# Recognition of 3-ketosteroid-delta-1-dehydrogenase by a nanobody

The surface covered by this nanobody spanned helices, strands and loops of a target sequence from a Bacillales 3-ketosteroid-delta-1-dehydrogenase. It presented aromatic and aliphatic side chains among lysines and glutamates. Every structure and binding effect described here was computed rather than measured.

Target sequence: MCLSVSEIRRSITGYEEQYDITSTGRIIIKRTNRARHSKGNEYGYKYVHLIKNGERKLYNTFELWHREFGKYYNESQYKGLK

Starting nanobody: QVQLQESGGGLVQAGGSLRLSCAASGTTVSTSNDGWYRQAPGKEREFVATIFSSGLTRYADSVKGRFTISRDNAKNTVYLQMNSLKPEDTAVYYCAVDVLTDDVRRYWGQGTQVTVSS

Co-folded model of the target and the binder:
């Protein structure tokens, strides 16, 4: 029997009202409940712009993932670009 | 304009150590994602190590436990400490800096040769 790993969501620190990140590295827009998508990689972008209060900042997605999940999850669960 | 200047390469016997330096101008390494890559003759350039602006580090499996990436913000310089060197580590080592502005722009150094003799 193969057990599947459930995708877990956490709010991105500093963007708690705007974005979640999943245990596989997807960025979720909270308002629409839609994942950010890049052509050719279903787990999103290597770099992502996050917007809060009209300000736009660029982040490495793996770095965001590591901040939220790295204590509890092995890096092999991250499916995105690094 | 961004310029990266590597130094510290050379010839070393297996088991030895070298420290590579990458001095940056025209950008600030403390606010960029910095990395080392290497290319052996006839092979594709491969990832070695990254230090993110946050201070998080990441390494290729082949160098984990032997290589350490670090940064000196006062000198605007990125380092790669290479210990327990093996002949397989022989390559041209390149510094890369990902500048994070409106988009990502990667800049490369010219490279420094590391040769590990058995």
């Amino acid at each position: 029997m193969c057990l599947s790993v459930s995708e877990i969501r956490r709010s991105i620190t500093g963007y708690e009202e705007q974005y979640d990140i999943t245990s596989t590295g997807r960025i979720i827009i909270k308002r629409t409940n839609r994942a950010r998508h890049s052509k050719g990689n279903e787990y999103g972008y290597k770099y992502v712009h996050l917007i809060k209060n009209g300000e736009r900042k660029l982040y490495n997605t793996f770095e965001l993932w590591h901040r939220e999940f790295g204590k509890y999850y092995n890096e092999s669960q991250y499916k995105g670009l690094k | 304009q961004v310029q990266l200047q590597e130094s510290g390469g050379g010839l070393v016997q297996a088991g030895g150590s070298l420290r590579l330096s990458c001095a940056a101008s025209g950008t600030t390494v403390s606010t960029s994602n910095d990395g080392w890559y290497r290319q052996a003759p006839g092979k594709e350039r491969e990832f070695v190590a990254t230090i993110f602006s946050s201070g998080l580090t990441r390494y290729a499996d082949s160098v984990k436990g032997r290589f350490t990436i670090s940064r000196d913000n006062a000198k605007n310089t990125v380092y790669l400490q290479m210990n327990s060197l093996k002949p397989e580590d022989t390559a041209v080592y390149y510094c890369a800096v990902d500048v994070l502005t409106d988009d990502v722009r990667r800049y490369w150094g010219q490279g420094t040769q590391v040769t590990v003799s058995s």

Residues are numbered sequentially along each chain, not by an antibody scheme. At the start, the binder's CDR2 loop lay against target N60, F62, E63, H66 and K82, while CDR3 met K46, Y47, H49 and L58. Each variant was made from, and compared with, the best design so far, called the parent sequence.

## 1. S53A, R58V and D98Y

The variant carrying S53A, R58V and D98Y scored below the parent sequence. Binder S53 had grazed target E63, R58 had rested on F62 and K82, and D98 had hydrogen-bonded to Y47. No reliable pose emerged, and no single edit could be blamed.

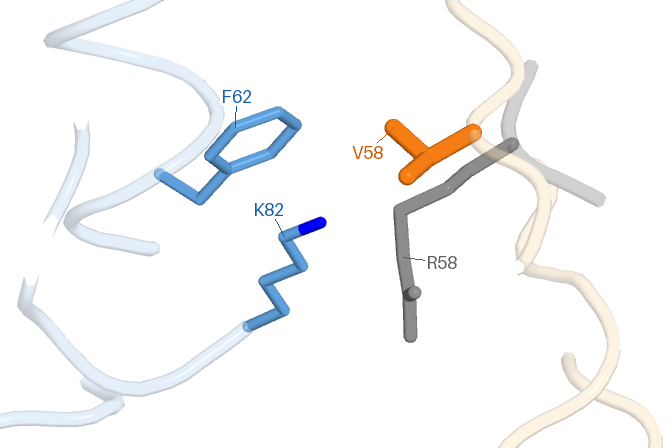
R58V beside target F62 and K82, with the old side chain in gray, the new one in orange and target residues in blue. The close-ups each come from a single predicted structure, whose polar contacts are dashed; only those that persist from model to model count as bonds in the text.

## 2. S53D and L100I

Together, S53D and L100I came out behind in the prediction. Binder L100 had packed against target Y47 and L58, but the variant's placement was uncertain. Aspartate near target E63 may have been repelled, or isoleucine's branching may have fitted poorly.

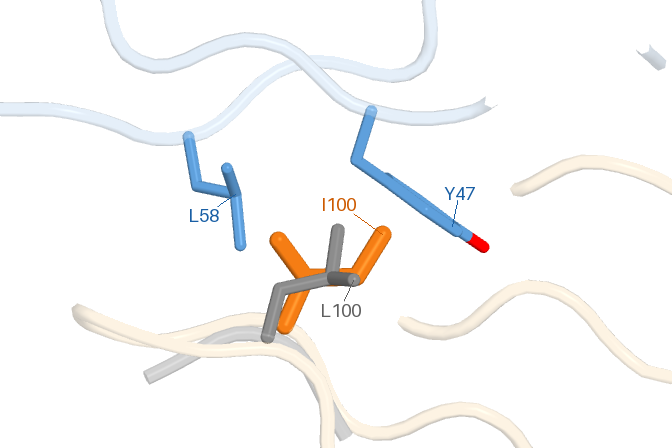
L100I beside target Y47 and L58.

## 3. R58Q

R58Q alone scored below the parent sequence. Glutamine removed a positive charge close to target K82, yet gave no dependable pose. Relieving that repulsion was apparently insufficient, perhaps because a polar amide replaced arginine's packing on target F62 poorly.

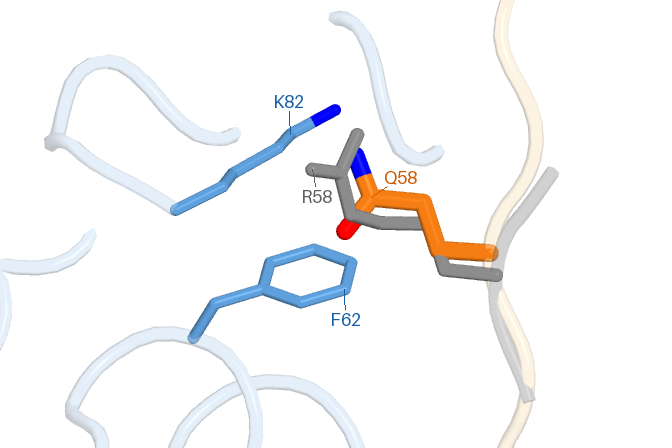
R58Q beside target F62 and K82.

## 4. F52Y, S54K and D98F

With F52Y, S54K and D98F, the design fell behind in the prediction. Binder F52 had packed against target N60, F62 and E63, while S54 and D98 had hydrogen-bonded to target E63 and Y47, respectively. The new contacts were unresolved, although phenylalanine could not have kept aspartate's bond.

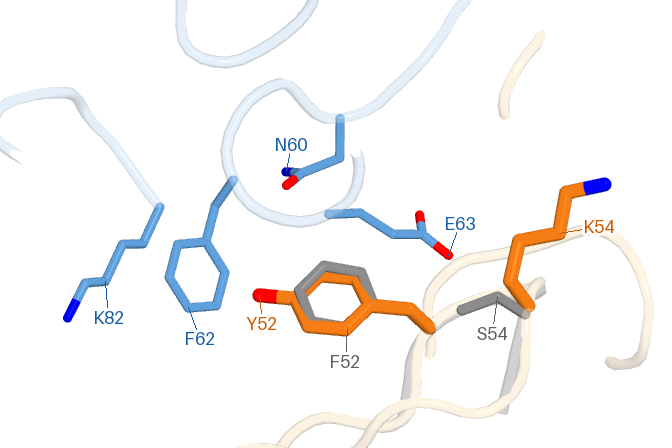
F52Y and S54K laid onto the earlier pose, with target N60, F62, E63 and K82.

## 5. R58V and L100V

The pair R58V and L100V scored far above the parent sequence and was carried forward. Binder V58 still packed against target F62 and K82, now without the like charge, and framework F47 gained contact with K82. Binder V100 kept leucine's partners, target Y47 and L58. Some contacts disappeared, including the backbone hydrogen bond from binder S54 to target E63.

A compact nonpolar residue plausibly suited position 58. However, neither edit was tested alone, and R58V had also been present in variant 1.

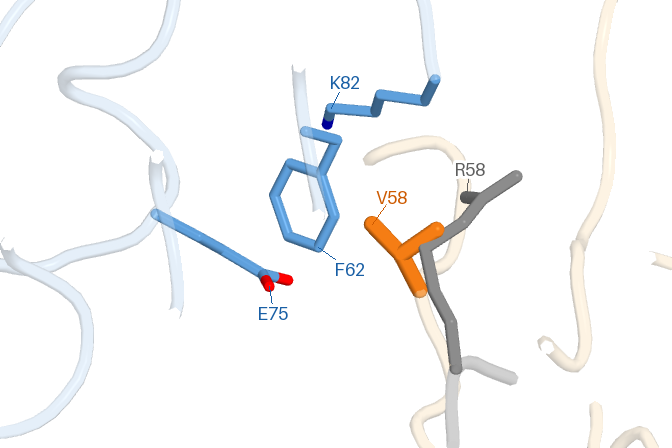
R58V beside target F62, E75 and K82.

## 6. S54I

S54I came out far behind in the prediction. Serine had hydrogen-bonded to target E63, and with isoleucine the binder could not be placed reliably. Setting a bulky hydrocarbon beside a carboxylate, in place of a hydroxyl, probably explained the loss.

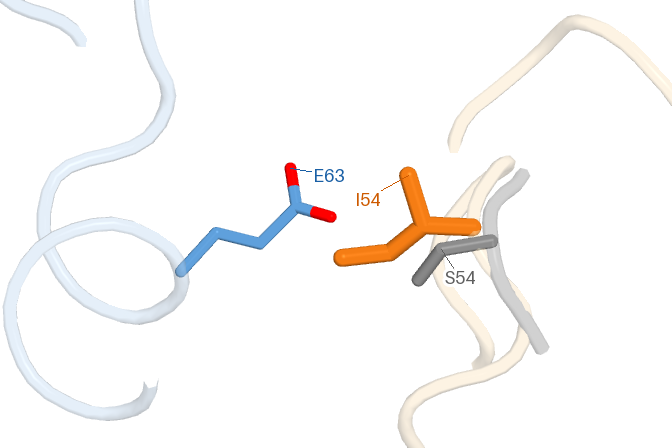
S54I laid onto the earlier pose, with target E63.

## 7. F52A, V100T and D103S

Combining F52A, V100T and D103S gave a variant that scored far below the parent sequence. Alanine removed the ring that had covered target N60, F62 and E63, and threonine added polarity where valine had met target Y47 and L58. Binder D103 had only brushed target L58. Lost nonpolar packing was a likely cause, though no trustworthy pose confirmed it.

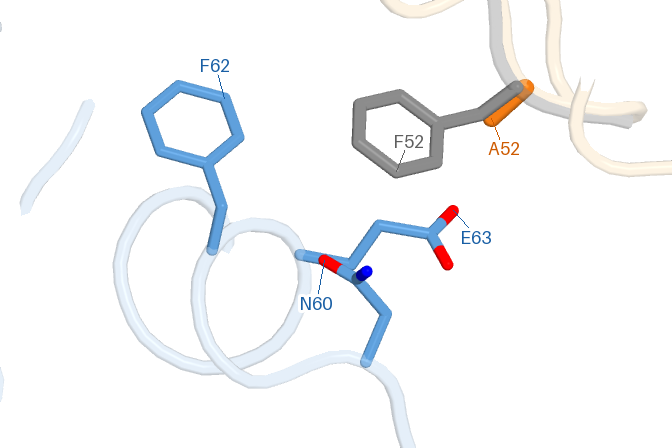
F52A laid onto the earlier pose, with target N60, F62 and E63.

## 8. N33L and V100F

The prediction put N33L with V100F far behind. Leucine could not reproduce the hydrogen bond from binder N33, in CDR1, to target Y47, and phenylalanine may have crowded target Y47 and L58. The binding geometry remained uncertain.

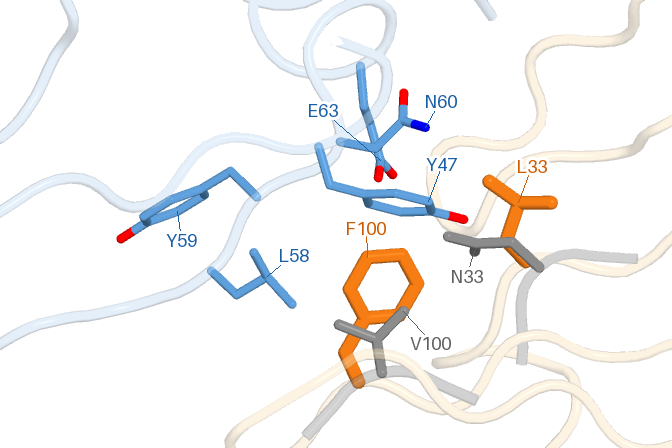
V100F and N33L beside target Y47, L58, Y59, N60 and E63.

## 9. T50Q, D98M and T101M

T50Q, D98M and T101M together scored far below the parent sequence. Binder T50 had hydrogen-bonded to the backbone of target K82, D98 had formed a salt bridge with K46 and a hydrogen bond with Y47, and T101 had scarcely reached L58. The variant found no convincing pose, possibly because those polar links were disrupted.

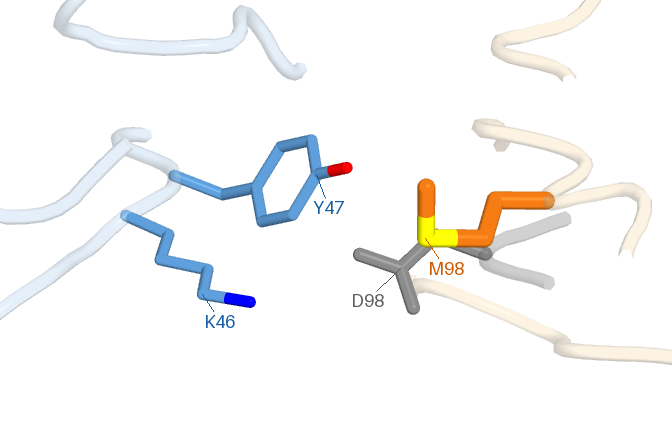
D98M beside target K46 and Y47.

## 10. R105K

R105K scored about level with the parent sequence and was not retained. Neither arginine nor lysine made lasting contact with the target from this CDR3 position, and the charge was conserved.

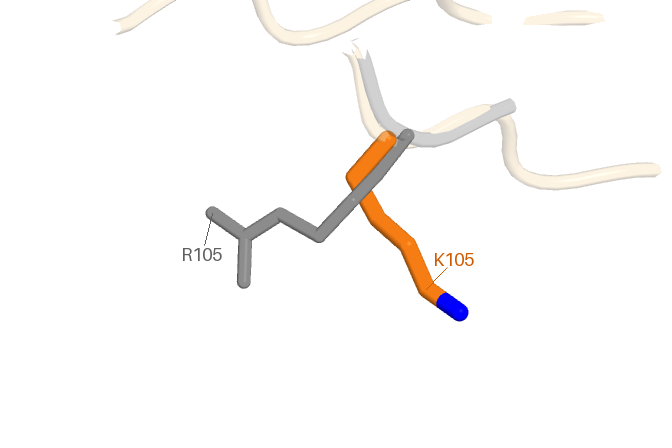
R105K, with no target residue near enough to be drawn.

## 11. V58F

The single edit V58F fell far behind in the prediction. Valine had fitted against target F62 and K82, whereas phenylalanine yielded no reliable placement. Since both are nonpolar, the ring was probably too large or the wrong shape.

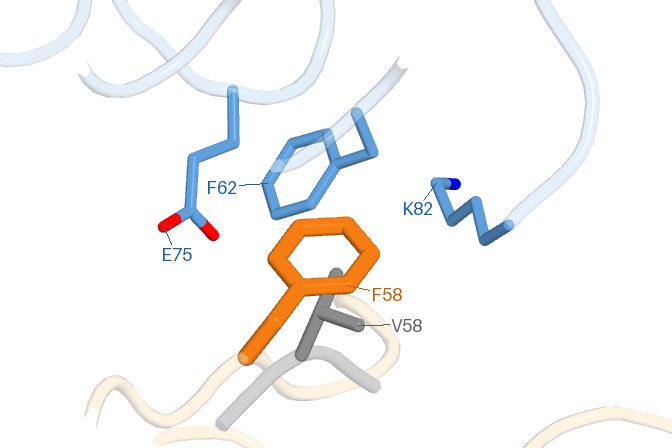
V58F beside target F62, E75 and K82.

## 12. N33T

N33T came out roughly even in the prediction, and the parent sequence stayed unchanged. Asparagine's hydrogen bond to target Y47 gave way to glancing contact with K46 and Y47, suggesting that this bond was dispensable.

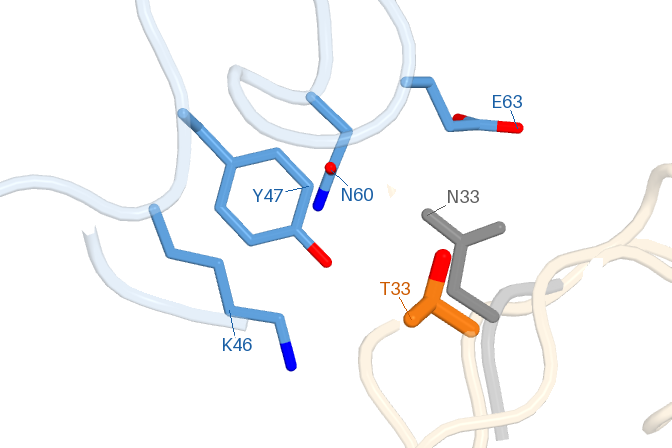
N33T beside target K46, Y47, N60 and E63.

## 13. L56P

L56P scored above the parent sequence and was kept. Leucine had packed against target H66, which proline only skimmed. However, binder F52 gained packing on H66 while losing it on target N60, and binder F47 and V58 both reached target E75. Proline's smaller size and constrained backbone may have let CDR2 settle differently against the helical surface.

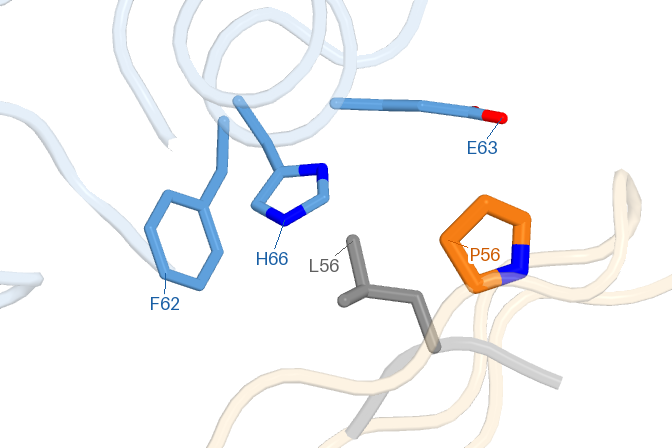
L56P beside target F62, E63 and H66.

## 14. N33T and V104P

Pairing N33T with V104P left the design far behind in the prediction. Threonine lost the hydrogen bond to target Y47, while proline kept valine's packing on target Y47 and L58. Despite some gains elsewhere, binder T50 and R106 lost their packing on target F62 and K46, respectively. Because N33T alone had been neutral, a proline-induced strain in CDR3 seemed the likelier cause.

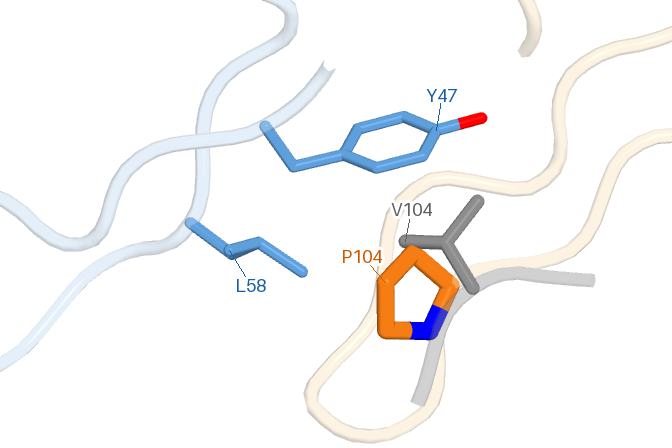
V104P beside target Y47 and L58.

## 15. N33T, D34N and Y59I

The variant with N33T, D34N and Y59I came out ahead in the prediction and became the parent sequence. Binder T33 traded the hydrogen bond to target Y47 for light contact with Y47 and N60. Before and after, position 34 had no steady partner and position 59 merely grazed target E75. Binder D61 gained packing on E75, but the edited residues' own contacts did not explain the improvement.

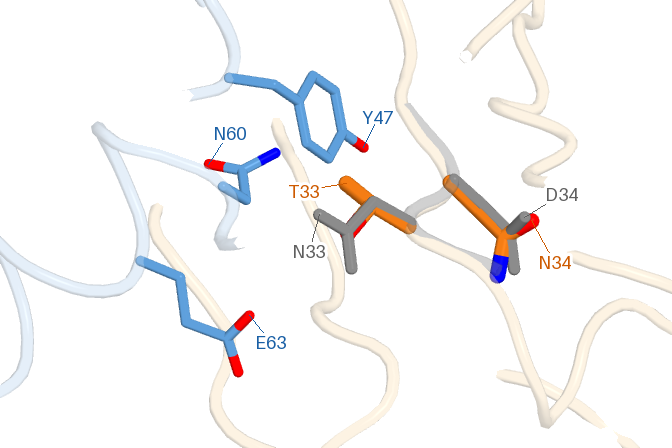
N33T and D34N beside target Y47, N60 and E63.

## 16. T33N, I59Y and V100L

The reversions T33N, I59Y and V100L scored below the parent sequence. Binder N33 regained its hydrogen bond to target Y47, and L100 packed on that ring, whereas valine had by then only brushed target L58. Position 59 stayed peripheral. Meanwhile, binder D61 lost its packing on target E75 and its hydrogen bonds with E75 and S76, which may have outweighed the gains.

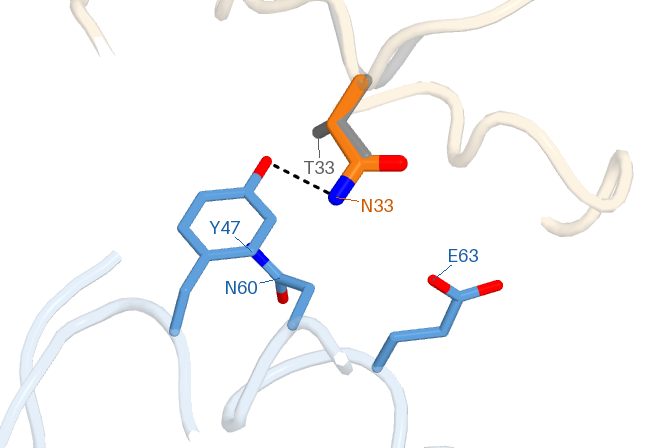
T33N beside target Y47, N60 and E63.

## 17. T33V, S53A and R106K

T33V, S53A and R106K together came out far behind in the prediction. Binder T33 and S53 had made only marginal contacts, but R106 had packed on target K46, despite their like charges, and hydrogen-bonded to the backbone of target K82. Lysine may have lacked the necessary reach, although the pose was uncertain and the edits were not separated.

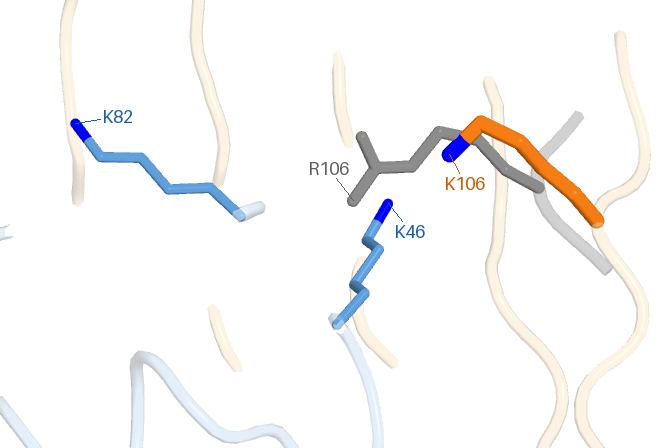
R106K beside target K46 and K82.

## The resulting design

Variant 15 was the best overall and scored far above the starting nanobody, with a confidently predicted interface. It carried N33T, D34N, L56P, R58V, Y59I and L100V.

Final sequence: QVQLQESGGGLVQAGGSLRLSCAASGTTVSTSTNGWYRQAPGKEREFVATIFSSGPTVIADSVKGRFTISRDNAKNTVYLQMNSLKPEDTAVYYCAVDVVTDDVRRYWGQGTQVTVSS

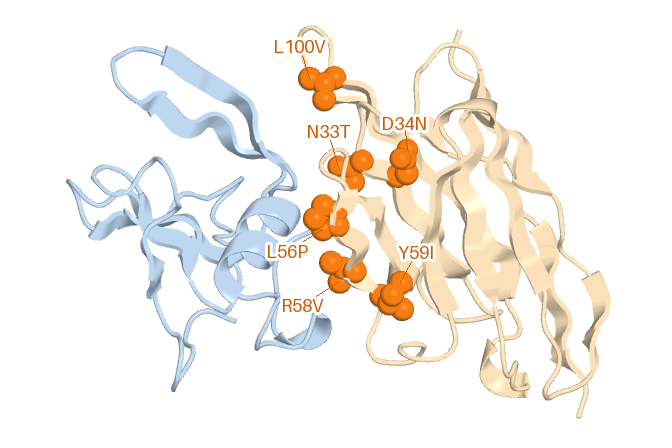
The whole final complex, with the target in pale blue, the binder in pale orange and side chains that differ from the start as orange spheres.

## What the target asked of a binder

The predictions favored a nonpolar cluster around target F62, formed by aromatic binder F47 and F52 with compact T50 and V58. Proline was preferred to leucine at binder position 56. In CDR3, V104 covered target Y47, and the best design held valine at position 100, although its contribution was never isolated.

Around this cluster, the favored design used polar side chains: binder S54 bonded to target E63, D98 to Y47, D61 to E75 and S76, and both Y37 and R106 to the backbone of K82.

The clearest things to avoid were glutamine or phenylalanine at binder position 58 and isoleucine at 54. With less certainty, because the edits came in groups, the predictions also disfavored replacing binder F52, D98 or R106, or placing proline at 104.